Interviewer: The target is a bacterial DUF5615 domain-containing protein, and the site is a largely helical surface with adjoining loops and strands. The binder is an antibody Fv.

Target sequence: MKPRFLLDENVSLNVQTQLKRLGNEIVVLAVGDPDAPSKGTQDPEILLWLEANDFILVTENRRTMPDHLTRHYEEGHFVPGILWIRPRTSLGRIVETLFQLWLSSEHEQFLHRNEFIP

Starting binder: VH: EVQLVQSGAEVKKPGASVKVSCKASGYNENIYRKHWVRQAPGQGLEWIGGIIPFFGNTYYRRKFQGRVTMTADTSTSTVYMELSSLRSEDTAVYYCARLKRGEGKSKDNGDYWGQGTLVTVSS VL: DVQVTQSPSSLSASVGDRVTITCRSSQSYKSYYGKDALSWYLHKPGKAPQLLIYDASTRASGVPDRFSGSGSGTDFTLTISSLQPEDFATYYCLQFENNFVTFGQGTKVEIK

Computed backbone of the complex, before any changes:
């Protein structure tokens, strides 16, 4: 199965648009989409949603999500994977990195993984 | 099964530092907080602090603030605790642990403790 | 800092006795699922601490039915319904907070 991405609320929606332009079969949702968590959904609820719906999170939230993710695991849960956007990463680099990961990887390879991107 | 394996016993003089290691053998261990807990002779269990290895976030008991430094090497799933300005009352067995915090269905959600490391501080 | 106080500090008991140990925390902390984030541990000299109870009342895997936890909020109790020879040990409650952990001072259970 190819990687399925959820973009966190603060990730530019242009990332979603550019990914779909590179491959219209790419499954990429953003927080606020009809089939995704609504805007303002708290970190613990996002993590539960990822687990239930089998999505890899793409996020810039290094302030609060780390502690919530650790507690999520400590309380017996998991996520399919998280990609952490490094500070000051350009939109183009985010898109290219996600596209290359989508091309070269299967969804299941991200299980329990935490990686900084680019 | 997750195993936490600690470095061996240390004998130190007052004023020195000690660095204890704790290697985790389980899958995905860098996301789980590792705790350091000690027990001095005739004393109770005392939490020193914790670290989230992947992110490097550290949390120290106020009593140890300024004397303790916790670090991680995520490539080897190893955490370290360094305690400086040692005193005789720092003589204790030091444990690293991954503490079970809640009910969950993951088979990896267990309570795991290292074997303990005796640190003796004597003149 | 959260303060966690156990009572009594020590007790003497015989095999077969019912033992009750209390734990009071200065603040209440909940898990993501609304459970009280309080655990009970058994500790014997020369061994690592052993988890008995988590979420205030849930027995850990492999822990005998004679151990039970109760209470909520800031007041908790560990009960051993019929003390066995292997139960002579020091017992600790442990309060999780957001990023901190606090042990009670311990309760030593000794043979009478």

How should we read the results?

Designer: Every structure and binding effect is a model's prediction, with nothing measured. H: and L: mark the binder's heavy and light chains, each numbered sequentially, and target residues have no prefix. Each mutant is built on and compared with the reference, the best design so far.

Interviewer: Are H:arginine 33 to proline and H:arginine 101 to glutamine together harmful or helpful to the complex?

Designer: Very harmful, the model predicts. Both arginines form salt bridges with target Glu74 in the reference. The mutant cannot be placed reliably on the target, so its contacts are unknown, and neither edit can be blamed alone.

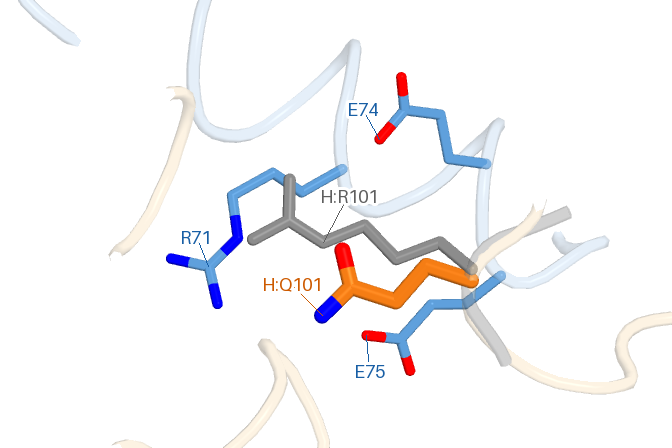
H:arginine 101 to glutamine near target Arg71, Glu74 and Glu75, with the old side chain gray, the new one orange and target residues blue. Each close-up shows one of several predicted models, with close polar atoms joined by dashes; the discussion ignores those that don't recur across predictions.

Interviewer: H:glycine 104 to serine: keep or toss?

Designer: Either; predicted binding is about the same, so the reference stays. This CDR-H3 serine rests against target Gly76, which glycine only grazes, but H:Ser106 and H:Asn109 lose their contacts there. The changes may cancel.

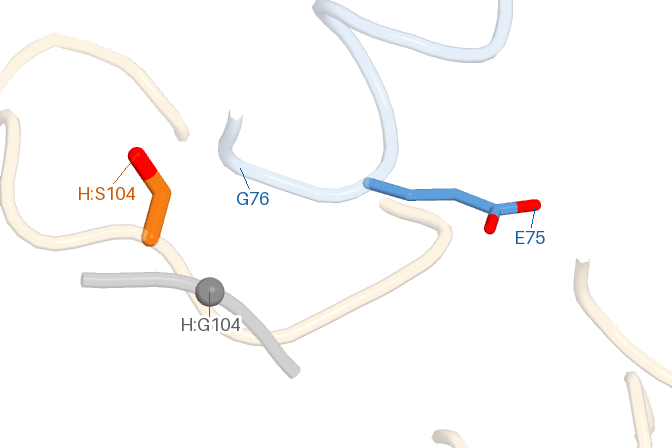
H:glycine 104 to serine beside target Glu75 and Gly76.

Interviewer: What does H:serine 106 to asparagine do to affinity?

Designer: It raises predicted affinity greatly, making this the reference. Asparagine keeps serine's backbone hydrogen bond with target Gly76, adds one to the backbone of His77, and lies against His77 and Phe78. The longer amide side chain apparently reaches more of this target loop.

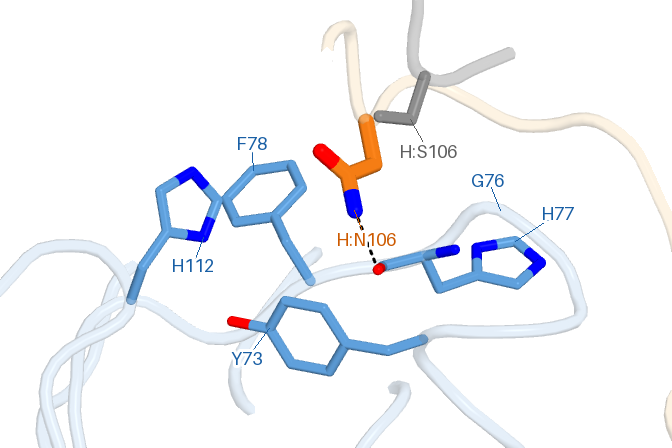
H:serine 106 to asparagine beside target Gly76, His77 and Phe78.

Interviewer: Would swapping the reference for the H:arginine 33 to serine mutant improve our hit?

Designer: No, it is a predicted setback. In this reference, the CDR-H1 arginine forms a salt bridge with target Asp67 and contacts Thr70. Serine hydrogen-bonds to Glu74 instead, which seems too little compensation.

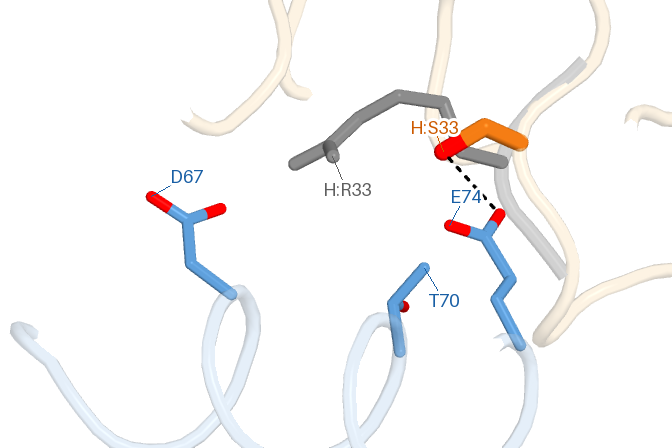
H:arginine 33 to serine near target Asp67, Thr70 and Glu74.

Interviewer: Is combining H:tyrosine 59 to leucine, H:glycine 102 to lysine and L:serine 31 to aspartate harmful or helpful?

Designer: Neither; it is modelled as roughly neutral, and the reference stands. The aspartate pairs with target Arg71 and the lysine touches Glu75, but H:Leu59 and H:Asn57 make no hydrogen bonds to Asp67, where the reference bonds from both positions. Gains plausibly offset losses.

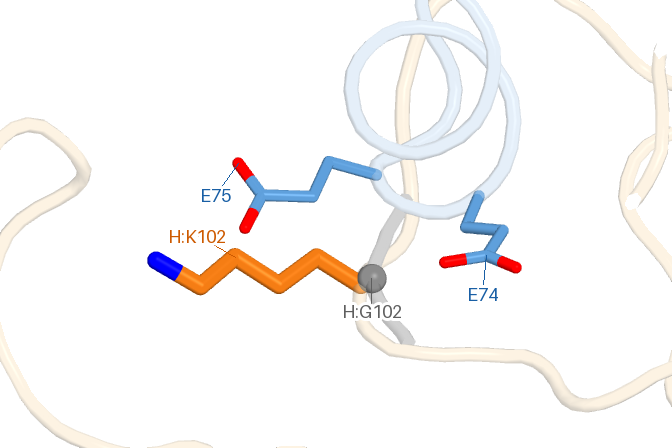
H:glycine 102 to lysine beside target Glu74 and Glu75.

Interviewer: H:glutamate 103 to serine with L:tyrosine 32 to aspartate: keep or toss?

Designer: Keep; predicted binding improves, and both edits enter the reference. In CDR-L1, aspartate gives up tyrosine's contacts with target His68 and Glu75 but forms a salt bridge with Arg71, while neighboring L:Tyr33 gains contact with Pro44 and His72. H:Ser103 retains the backbone bond to Glu75 and removes a negative charge near it. Either edit could be responsible.

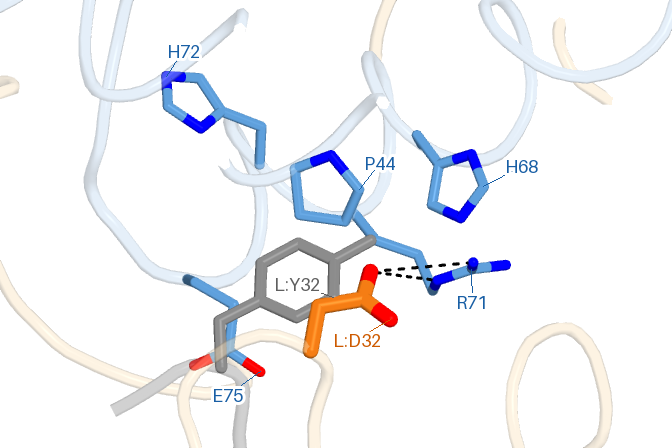
L:tyrosine 32 to aspartate near target Pro44, His68, Arg71 and Glu75.

Interviewer: What do H:arginine 33 to phenylalanine, H:arginine 101 to tyrosine and H:asparagine 106 to histidine do to affinity?

Designer: They lower predicted affinity sharply. Phenylalanine loses the salt bridge to target Asp67, tyrosine loses the one to Glu74, and histidine neither reaches Phe78 nor bonds to the His77 backbone. Any of these losses may contribute.

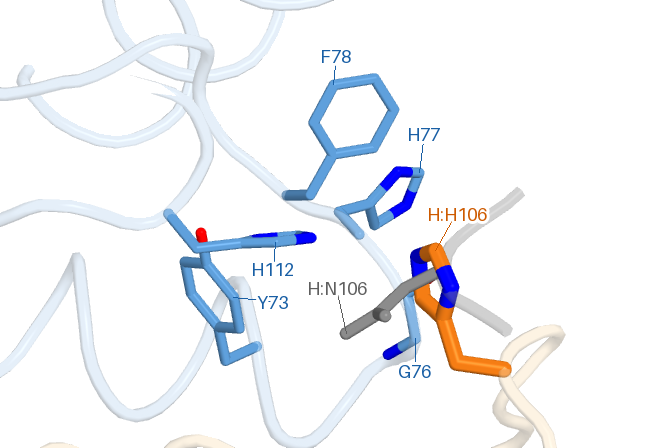
H:asparagine 106 to histidine beside target Gly76, His77 and Phe78.

Interviewer: Would a mutant with H:isoleucine 31 to leucine, H:lysine 100 to histidine and L:tyrosine 33 to methionine improve on the reference?

Designer: No, the model predicts a large setback. Methionine lacks tyrosine's contact with target Pro44 and its hydrogen bond to His72. The two edited heavy-chain positions keep similar contacts, although H:Arg33 loses its bridge to Asp67. Losing the tyrosine is a plausible cause, but it is not isolated.

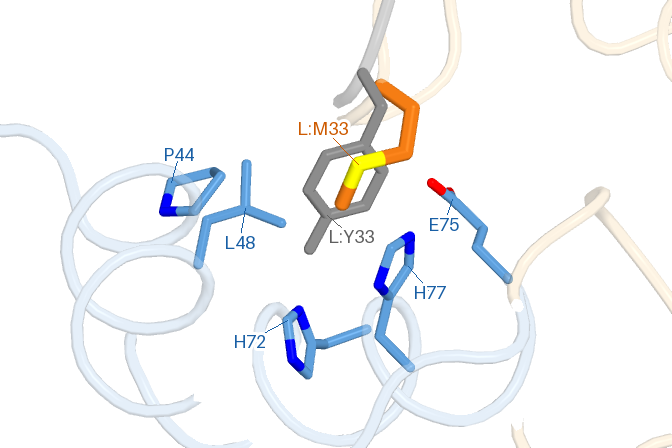
L:tyrosine 33 to methionine near target Pro44, Leu48, His72 and His77.

Interviewer: Are H:glutamate 29 to leucine, H:arginine 33 to serine and L:asparagine 99 to methionine together harmful or helpful?

Designer: Helpful, by prediction, and all three join the reference. Leucine settles against target Tyr73 and His112, where glutamate has no lasting contact. In CDR-L3, methionine trades hydrogen bonds to Asp67 and Arg71 for packing across Asp67, Thr70 and Arg71. Serine again exchanges the Asp67 bridge for bonds to Glu74. Since that edit alone hurts an earlier reference, the new hydrophobic contacts probably supply the gain.

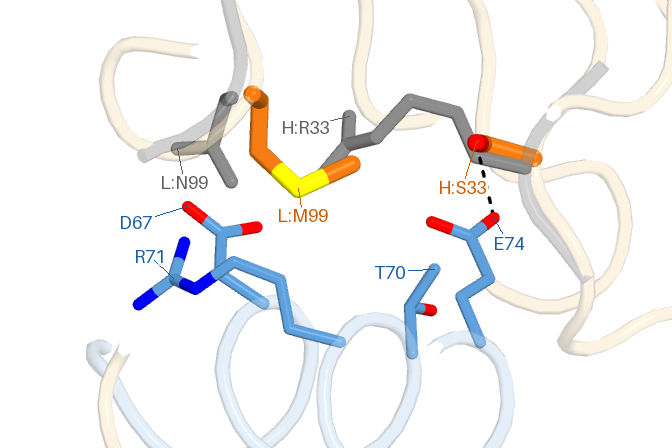
H:arginine 33 to serine and L:asparagine 99 to methionine near target Asp67, Thr70, Arg71 and Glu74.

Interviewer: H:lysine 100 to asparagine with H:lysine 105 to serine: keep or toss?

Designer: Either; computed binding holds steady, so the reference keeps its lysines. H:Asn100, like the lysine, only brushes target Glu74. H:Ser105 preserves the backbone bond to Gly76 and adds a hydrogen bond to Glu51, without evident benefit.

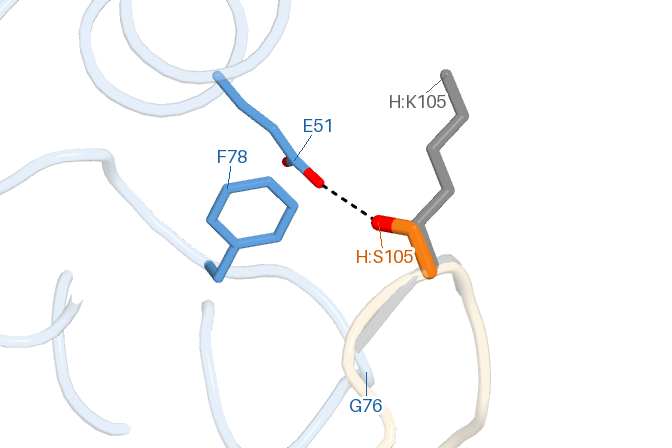
H:lysine 105 to serine near target Glu51, Gly76 and Phe78.

Interviewer: What do H:isoleucine 31 to leucine and L:aspartate 32 to isoleucine do to affinity?

Designer: They lower it in the model. H:Leu31 keeps the same contacts with target Thr70 and Tyr73. L:Ile32 touches more of the target but forfeits the salt bridge to Arg71 and a hydrogen bond that aspartate makes to His68 in this reference. That suggests polar pairing is worth more here than bulk.

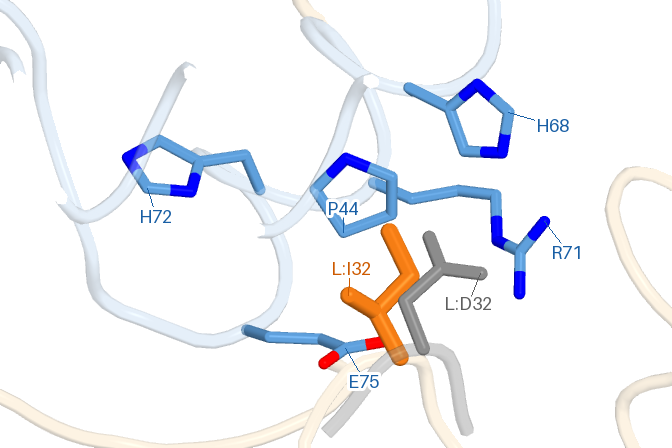
L:aspartate 32 to isoleucine near target Pro44, His68, Arg71 and Glu75.

Interviewer: Would switching to H:serine 103 to glutamate, H:asparagine 106 to serine and L:methionine 99 to aspartate improve our hit?

Designer: No, a setback is expected. H:Ser106 lets go of target His77 and Phe78, undoing an earlier gain. L:Asp99 bridges to Arg71 but leaves Thr70 and sits near Asp67, which may repel it. H:Glu103 keeps the backbone bond to Glu75.

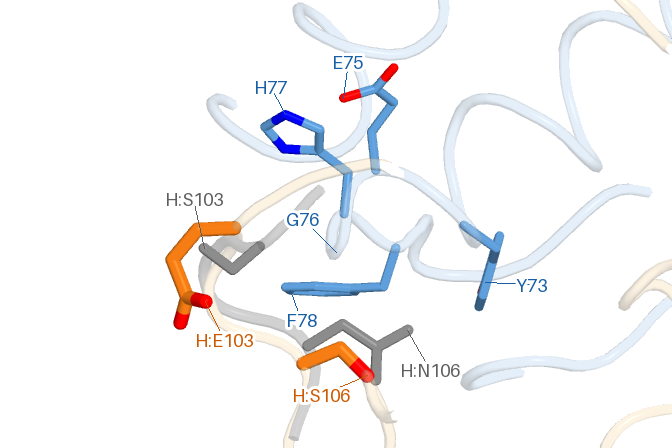
H:asparagine 106 to serine and H:serine 103 to glutamate near target Glu75, Gly76, His77 and Phe78.

Interviewer: Is L:asparagine 98 to aspartate with L:methionine 99 to glycine harmful or helpful?

Designer: Harmful, the model says. Aspartate turns a simple contact with target Arg71 into a salt bridge, but glycine has no side chain to cover Asp67, Thr70 and Arg71. The lost packing seems to outweigh the new charge pair.

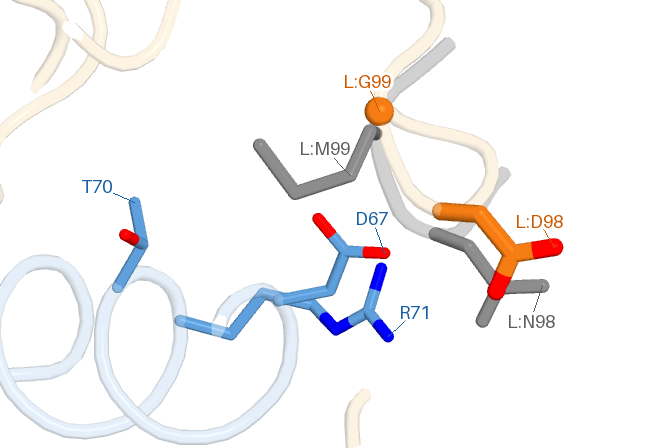
L:methionine 99 to glycine and L:asparagine 98 to aspartate near target Asp67, Thr70 and Arg71.

Interviewer: H:phenylalanine 54 to isoleucine with H:arginine 101 to tyrosine: keep or toss?

Designer: Toss; predicted binding worsens greatly. In CDR-H2, isoleucine keeps target Asn114 but misses Phe116. Tyrosine lies against the same residues as arginine without the Glu74 salt bridge, and backbone bonds from CDR-H3 to Glu74 and Glu75 disappear. The arginine may anchor that loop, though it is never changed alone.

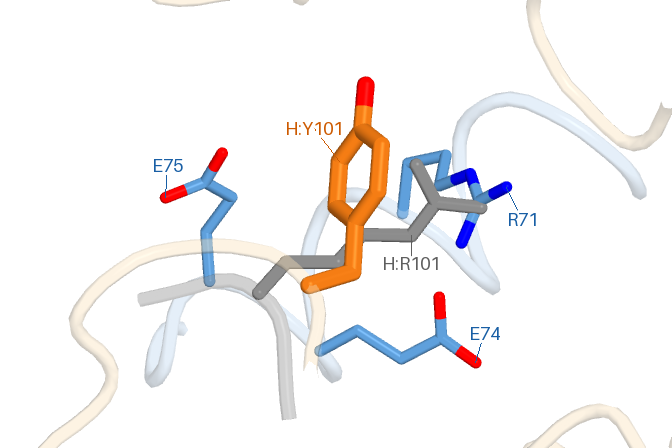
H:arginine 101 to tyrosine near target Arg71, Glu74 and Glu75.

Interviewer: Which design is best overall?

Designer: The reference carrying H:Leu29, H:Ser33, H:Ser103, H:Asn106, L:Asp32 and L:Met99. It is predicted to bind far better than the start, with a confidently modelled interface.

Its sequence: VH: EVQLVQSGAEVKKPGASVKVSCKASGYNLNIYSKHWVRQAPGQGLEWIGGIIPFFGNTYYRRKFQGRVTMTADTSTSTVYMELSSLRSEDTAVYYCARLKRGSGKNKDNGDYWGQGTLVTVSS VL: DVQVTQSPSSLSASVGDRVTITCRSSQSYKSDYGKDALSWYLHKPGKAPQLLIYDASTRASGVPDRFSGSGSGTDFTLTISSLQPEDFATYYCLQFENMFVTFGQGTKVEIK

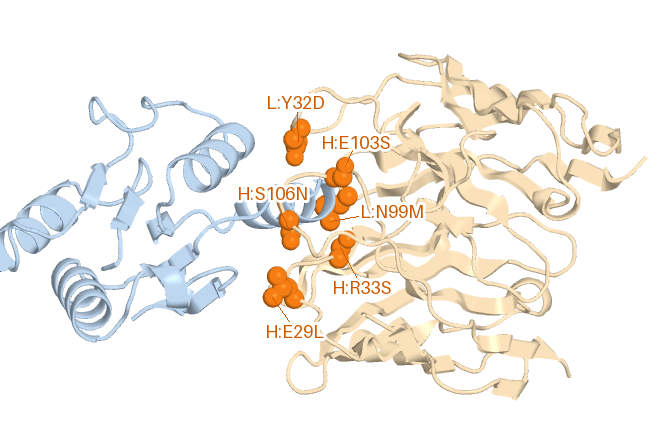
The final complex, with the target pale blue, the binder pale orange and side chains that differ from the start as orange spheres.

Interviewer: So what does this target want from a binder?

Designer: The predictions favor a CDR-H3 that bonds backbone to backbone along target Glu74 to Gly76, with the amide side chain of H:Asn106 reaching His77 and Phe78. That asparagine is the clearest single gain.

Less certainly, since the evidence comes from combined edits, they favor positive H:Arg101 against Glu74, negative L:Asp32 against Arg71, aromatic L:Tyr33 by His72 and H:Phe54 by Phe116, and hydrophobic H:Leu29 on Tyr73 and L:Met99 across Asp67, Thr70 and Arg71.

They argue against replacing H:Arg101, shrinking L:Met99 or making it acidic, and introducing H:Ser33 by itself. An added salt bridge shows no predicted benefit in several mutants that surrender other contacts along with it.